The starting design is an 86-residue minibinder against the cell shape determination protein CcmA from Alphaproteobacteria.

Target sequence: MAEHDKNDGAIFIGAGVELKGEVSVPGVASVDGKFEGTLKAKSLIVGPSGHVTGQISVDTAEVRGTVADHLVVQSNLILRSTGSITGTIAYSKVMVEEGGSLAGTIEKIAKASAADGEHKVVPLHAGE

Starting design: SRLSFREAAERYVRNNPDQRERVEEFLRRVGPKPERFSAAPPSDGAYLPTYPPGAEPFELPAPGESSRLVLSVDGVSIRAEVTVRQ

In silico complex, binder last:
Amino acid sequence: MAEHDKNDGAIFIGAGVELKGEVSVPGVASVDGKFEGTLKAKSLIVGPSGHVTGQISVDTAEVRGTVADHLVVQSNLILRSTGSITGTIAYSKVMVEEGGSLAGTIEKIAKASAADGEHKVVPLHAGE
Amino acid sequence: SRLSFREAAERYVRNNPDQRERVEEFLRRVGPKPERFSAAPPSDGAYLPTYPPGAEPFELPAPGESSRLVLSVDGVSIRAEVTVRQ
Repeated sequence: MAEHDKNDGAIFIGAGVELKGEVSVPGVASVDGKFEGTLKAKSLIVGPSGHVTGQISVDTAEVRGTVADHLVVQSNLILRSTGSITGTIAYSKVMVEEGGSLAGTIEKIAKASAADGEHKVVPLHAGE
Repeated sequence: SRLSFREAAERYVRNNPDQRERVEEFLRRVGPKPERFSAAPPSDGAYLPTYPPGAEPFELPAPGESSRLVLSVDGVSIRAEVTVRQ
């Protein structure tokens, strides 16, 4: 099986490990231990024993443990049955399994339209 | 000897079988090989993989103690204090 060489930086915080500070990774942050502080990642995965608090900004998130304070999920937020999210939560799309807990200030993200294609308007007077 | 990030994740699953699905999904989402991450997980399944390739391995502090992790390369930036719980 040939594997590609593409490389997205990632972090895995295992159970029993506590990390307090600032983390920014271009790929996945997976948390089974405890994180406090500022976290930026493409995807956040919080395991059942994971605890994340602080200022969290990601594109997608899947939560089986605890997330608190301020969570921004630009695309999809999945809250599993064992998961709990409290505080200020901003999301575009959310799925909550039966049993999941979501509490606090909850806002849907208003996004500026950014077409993957052709939403540019060409000024007519630029002619030529 | 050093374990690749994938080998460390597989070892973690062996010691924590209830986490298999989550870790296997994590490995799929990371995409191509994270062997460029340096990781040396402890035998009890608790670990913080170091990143990026070629960085000095980060040793976890003794239980109840803290150690500073500072890393900035290839889009990864970590400035944090790491504690291992007893």

The binder's third strand runs alongside target residues Gly16 to Ser24, pairing with them through backbone hydrogen bonds. Its first strand lies against target Ile11 and Ile13, and its first two helices cover the face around target Phe12. From the second helix, binder Phe26 rests on a largely nonpolar patch, while binder Arg22 forms a salt bridge with target Asp32.

All structures and effects on binding described here are computed predictions, not measurements. Every mutation is in the binder, and target residues are labelled as such.

## Mutant 1: positions 26 and 83

Changing phenylalanine 26 to lysine in the second helix and threonine 83 to leucine in the third strand is predicted to impair binding. Phe26 had covered target Phe12, Val28 and Ser30, and the Thr83 backbone had paired with target Glu18. The mutant cannot be placed reliably, so its contacts are unknown. A charge on a mostly nonpolar patch is a plausible cause, though Leu83 may contribute.

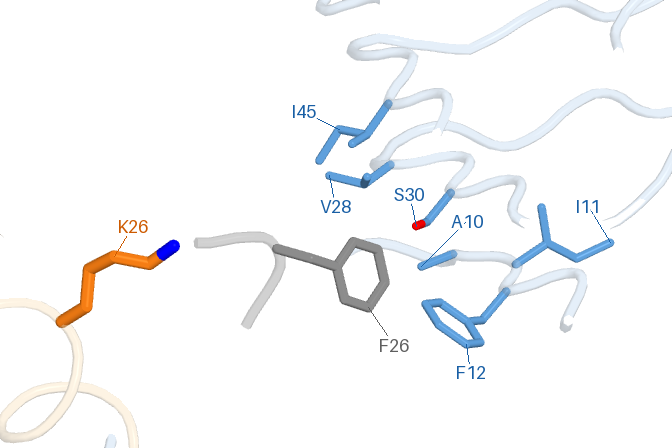
Phenylalanine 26 to lysine, laid onto the earlier pose, with the old side chain gray, the new one orange and target residues including Phe12, Val28 and Ser30 blue. In every panel, a dashed line is a polar contact in that particular model; only those that persist from model to model count as bonds in the text.

## Mutant 2: positions 47 and 74

With two loop mutations, tyrosine 47 to leucine and aspartate 74 to asparagine, the design ranks better and becomes the running best. Leu47 lies against target Phe12 as the tyrosine did, and residue 74 still only grazes target Pro26. Elsewhere, Phe26 extends onto target Ala10 and Ile11, while Arg85 loses its salt bridge to target Glu18. The smaller leucine may let the helix settle closer, but removing the aspartate's charge could also matter.

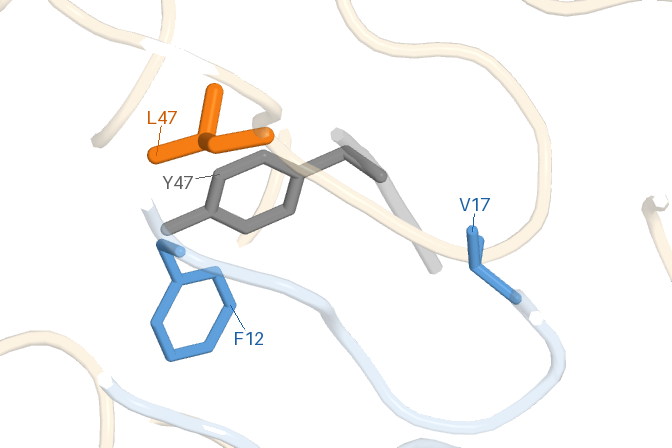
Tyrosine 47 to leucine, beside target Phe12 and Val17.

## Mutant 3: positions 29 and 79

Arginine 29 to tyrosine in the second helix, with arginine 79 to tyrosine in the third strand, ranks far worse. Arg29 had touched target Val28 and Ile45 and formed a salt bridge with target Glu62, while the Arg79 backbone had bonded to target Glu22. Losing positive charge near these glutamates could be costly, but the model finds no dependable arrangement in which to check this.

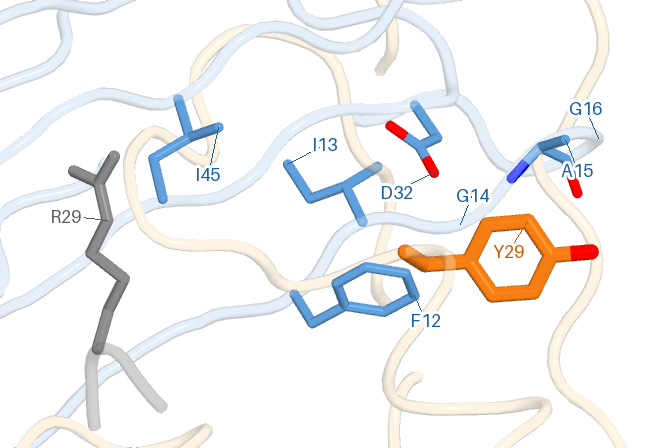
Arginine 29 to tyrosine, overlaid on the earlier pose, with target Phe12, Asp32 and Ile45 among the residues drawn.

## Mutant 4: positions 77 and 81

When the third strand takes serine 77 to tyrosine and glutamate 81 to isoleucine, the modelled interface deteriorates. Both positions keep their backbone bonds, to target Ser24 and Lys20 respectively, and Tyr77 adds a hydrogen bond to target Glu22. However, the binder shifts, separating Tyr12 from target Phe12 and breaking the bond from Arg22 to target Ser30. These losses at the helices seem to outweigh the local gain.

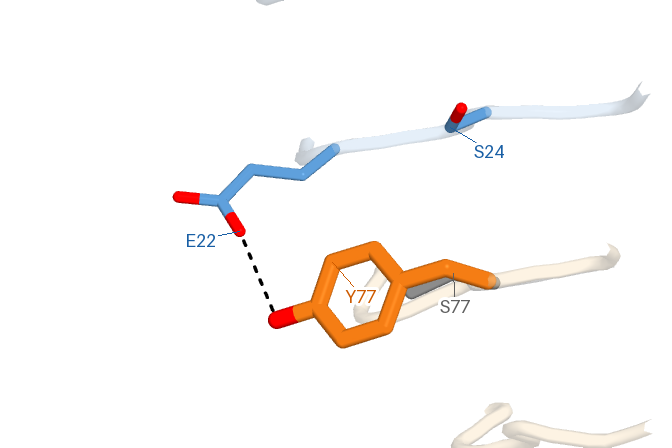
Serine 77 to tyrosine, next to target Glu22 and Ser24.

## Mutant 5: position 49

Proline 49 to methionine, in the first strand, is predicted to improve binding and is carried forward. Proline only brushed target Ala10 and Ile11, whereas methionine settles against that isoleucine. The benefit probably comes from a longer nonpolar side chain, a backbone better suited to a strand, or both, since proline lacks the amide hydrogen used in strand pairing.

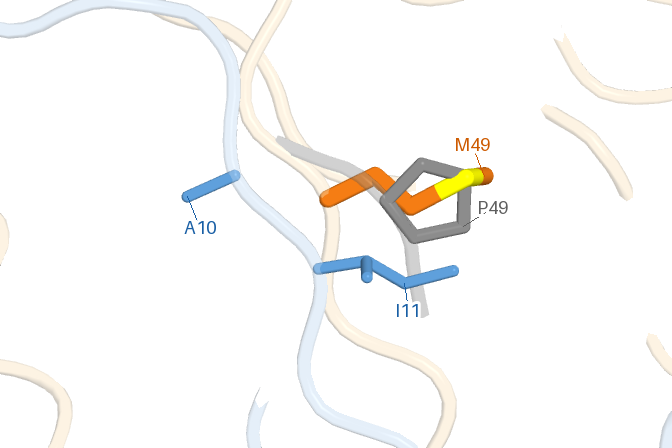
Proline 49 to methionine, with target Ala10 and Ile11.

## Mutant 6: positions 50 and 77

Combining threonine 50 to isoleucine in the first strand with serine 77 to arginine in the third gives a new running best, predicted to bind more tightly. Residue 50 trades hydrogen bonds to target Ala10 for nonpolar contact with target Ile11. Arg77 keeps the backbone bond to target Ser24, and Gln19 gains a hydrogen bond to target Asp32. Isoleucine suits both a strand and a hydrophobic neighbour, although this comparison cannot separate the two mutations.

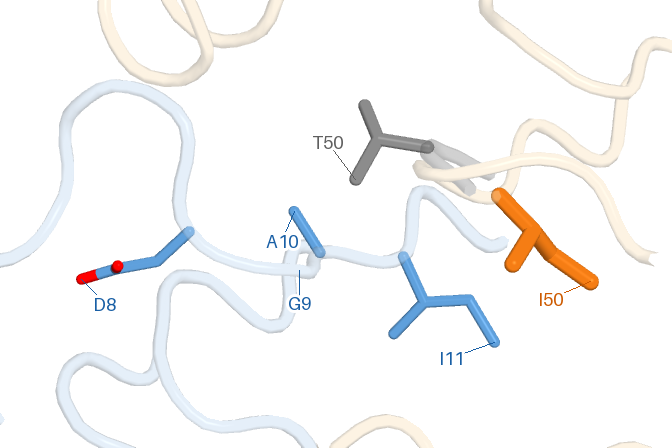
Threonine 50 to isoleucine, along target Asp8 to Ile11.

## Mutant 7: position 18

Aspartate 18 to glutamate leaves predicted binding essentially unchanged and is not kept. Neither side chain at this second-helix position makes lasting contact with the target, so a longer residue of the same charge presumably has little to alter.

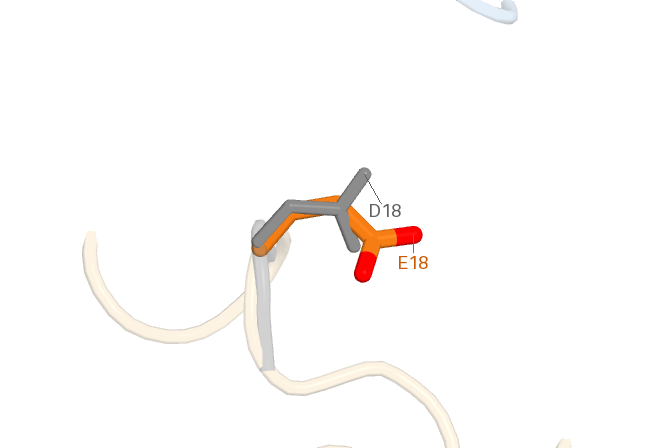
Aspartate 18 to glutamate, with no target residue near enough to draw.

## Mutant 8: positions 30 and 49

The mutant carrying valine 30 to tyrosine in the second helix and methionine 49 to phenylalanine is less likely to bind, by the model. Tyr30 retains the contact with target Ala10 and adds target Val28. In the running best, Met49 now meets target Phe12 through both packing and a backbone bond, but Phe49 keeps only the bond. Gln19 also loses its hydrogen bond to target Asp32. The bulkier rings may fit this face less comfortably.

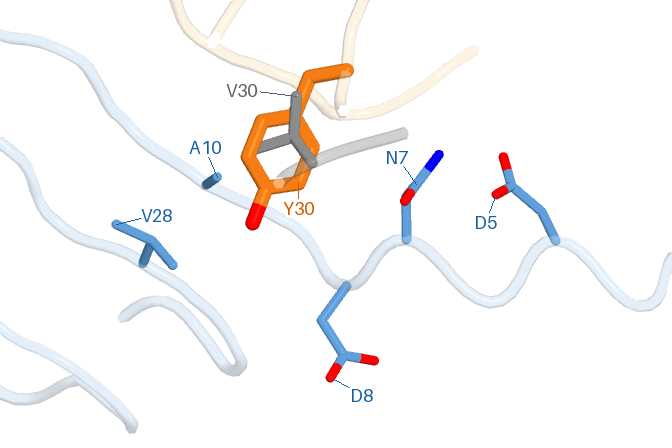
Valine 30 to tyrosine, near target Asp8, Ala10 and Val28.

## Mutant 9: positions 29 and 68

Arginine 29 to tyrosine, now with arginine 68 to proline in the second strand, ranks about the same, so the running best stays. Arg29 had lain against target Val28 and Ile45. Tyr29 keeps the valine contact, reaches target Ala10 and bonds to the backbone of target Asp8. Residue 68 has no stable target contact in either form. Tyrosine thus appears tolerable at 29, which casts suspicion on Tyr79 in mutant 3, although the surrounding design has changed since then.

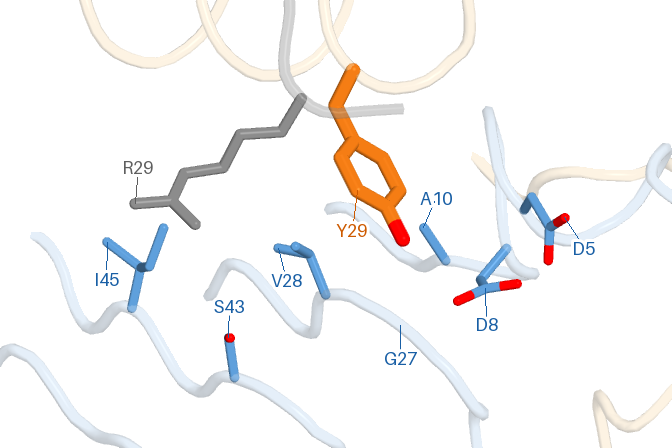
Arginine 29 to tyrosine, among target Asp8, Ala10, Val28 and Ile45.

## Mutant 10: positions 19 and 26

Together, glutamine 19 to tyrosine and phenylalanine 26 to valine, both in the second helix, are predicted to impair binding severely. Tyr19 still touches target Asp32 but lacks glutamine's hydrogen bond. Phe26 had spanned target Ala10, Ile11, Phe12, Val28 and Ser30, whereas Val26 reaches only target Phe12. Valine is hydrophobic but probably too short for this patch, and the lost hydrogen bond may add to the cost.

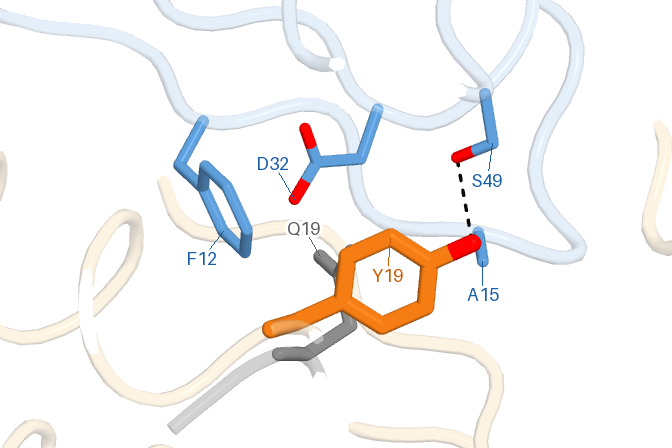
Glutamine 19 to tyrosine, with target Phe12, Ala15, Asp32 and Ser49.

## Mutant 11: positions 22 and 82

With arginine 22 to phenylalanine in the second helix and valine 82 to asparagine in the third strand, the modelled interface deteriorates sharply. Arg22 had paired its charge with target Asp32 and donated hydrogen bonds to target Ser30 and the backbone of target Ile45. Phe22 lies against target Ile45 and Gly47 but can replace none of those bonds. Asn82 stays on target Leu19, putting a polar amide where a nonpolar group sat. Either mismatch could account for the drop.

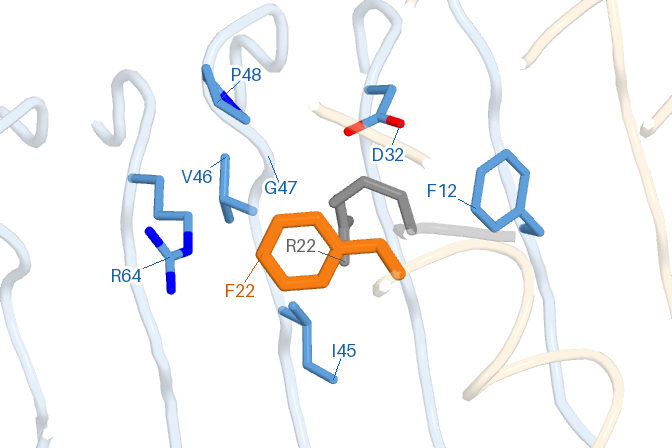
Arginine 22 to phenylalanine, near target Asp32, Ile45 and Gly47.

## Mutant 12: positions 22 and 26

Pairing arginine 22 to lysine with phenylalanine 26 to valine yields a design predicted to bind much more weakly. Lys22 preserves the salt bridge to target Asp32 but not the hydrogen bonds to target Ser30 and Ile45. Val26 has no lasting hold on the target. Keeping the charge is apparently not enough when both arginine's branched bonding group and the neighbouring ring are gone.

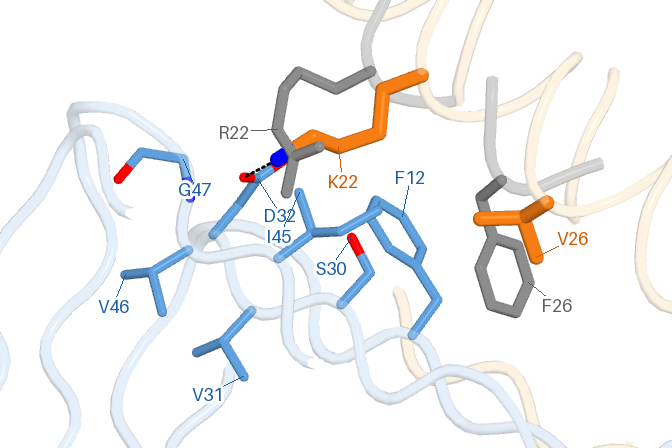
Arginine 22 to lysine and phenylalanine 26 to valine, with target Phe12, Ser30, Asp32 and Ile45.

## Mutant 13: positions 49 and 80

Methionine 49 to tryptophan in the first strand, with alanine 80 to serine in the third, ranks worse. Like phenylalanine before it, Trp49 keeps the backbone bond to target Phe12 but gives up the packing. Ser80 remains against target Leu19 and adds a hydrogen bond to the backbone of target Glu22, yet Tyr12 comes away from target Phe12, Gly14 and Ala15. Flexible methionine may fit better than a ring, though neither ring is tested alone.

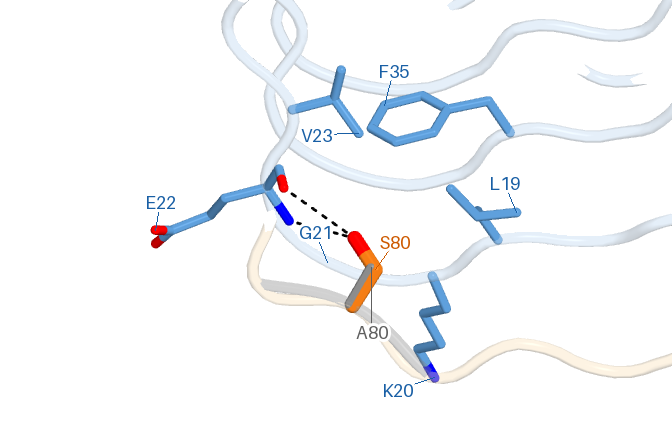
Alanine 80 to serine, beside target Leu19 to Val23.

## Mutant 14: position 33

Lysine 33 to arginine makes no appreciable difference to the ranking and is left behind. Neither residue engages the target steadily from this loop. The bond from Gln19 to target Asp32 disappears, suggesting that it is not essential by itself.

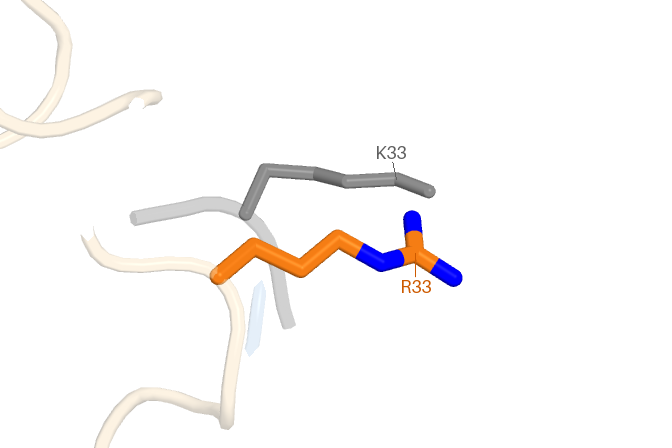
Lysine 33 to arginine, with no target residue within drawing range.

## Mutant 15: positions 29 and 77

With arginine 29 to tyrosine and the reversal of arginine 77 to serine, predicted binding holds level, and neither mutation is kept. Tyr29 again trades target Ile45 for target Ala10 while staying on target Val28. Ser77 makes the same backbone bond to target Ser24 as arginine. This hints that Ile50 mattered more in mutant 6, unless the present mutations offset each other.

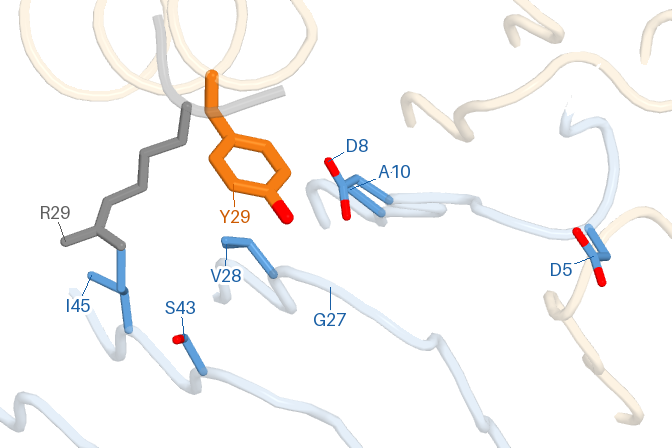
Arginine 29 to tyrosine, with target Ala10, Val28 and Ile45.

## Mutant 16: positions 26 and 84

Changing phenylalanine 26 to threonine and valine 84 to alanine makes the design far less likely to bind, by the model. Thr26 only skims target Phe12, abandoning the ring's broad footprint, and Arg29 lifts off target Val28 and Ile45. Residue 84, in the third strand, has marginal contact with target Gly16 before and after, so the missing ring is the likelier cause.

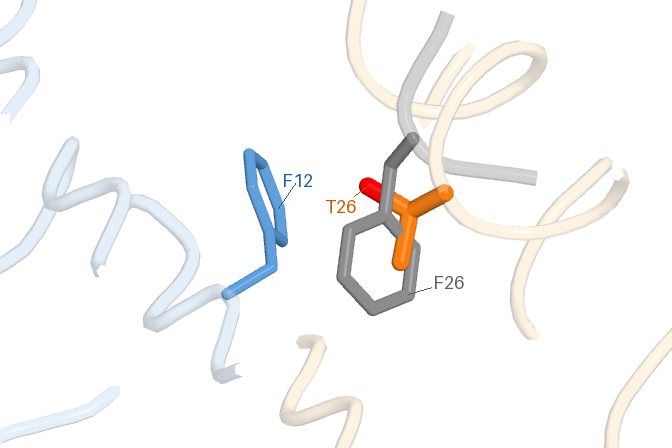
Phenylalanine 26 to threonine near target Phe12, with the old binder laid onto the new pose.

## The resulting design

The best design overall is mutant 6, which ranks far better than the start and has a confidently predicted interface. It carries tyrosine 47 to leucine, proline 49 to methionine, threonine 50 to isoleucine, aspartate 74 to asparagine and serine 77 to arginine.

Final design: SRLSFREAAERYVRNNPDQRERVEEFLRRVGPKPERFSAAPPSDGALLMIYPPGAEPFELPAPGESSRLVLSVNGVRIRAEVTVRQ

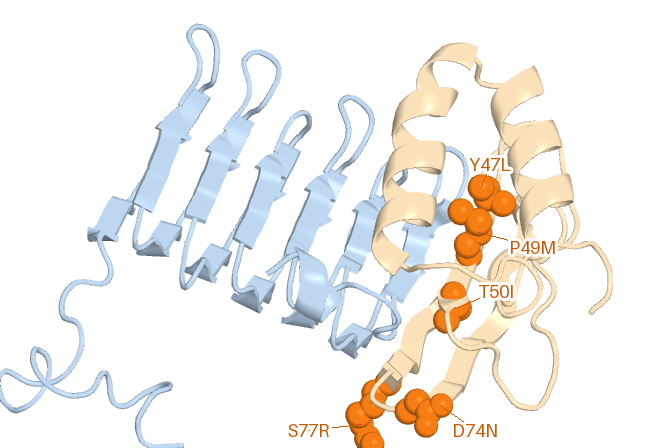
The whole final complex, with the target pale blue, the binder pale orange and side chains that differ from the start as orange spheres.

The predictions favor a binder that pairs its backbone with the target along both the first and third strands and supports that pairing with nonpolar side chains. In and beside the first strand, Leu47, Leu48, Met49 and Ile50 cover target Ile11 to Ile13, and methionine in place of proline at 49 is the one gain shown in isolation. In the third strand, Ile78 meets target Val23, while Ala80 and Val82 meet target Leu19.

On the second helix, the predictions favor a large aromatic side chain at 26 for the patch around target Phe12 and Val28, and arginine at 22 for target Asp32, Ser30 and the target's Ile45 backbone. Every mutant altering either position ranks worse, though each also carries another mutation. Positions 18 and 33 tolerate conservative swaps, and 29 can accept tyrosine in the final design.

By the same paired evidence, the choices to avoid are small or charged residues at 26, replacements for Arg22, aromatic rings at 49, polar residues facing target Leu19, and possibly tyrosine at 77 or 79. An added hydrogen bond on the third strand is not expected to pay if the helices lose their hold around target Phe12 and Asp32.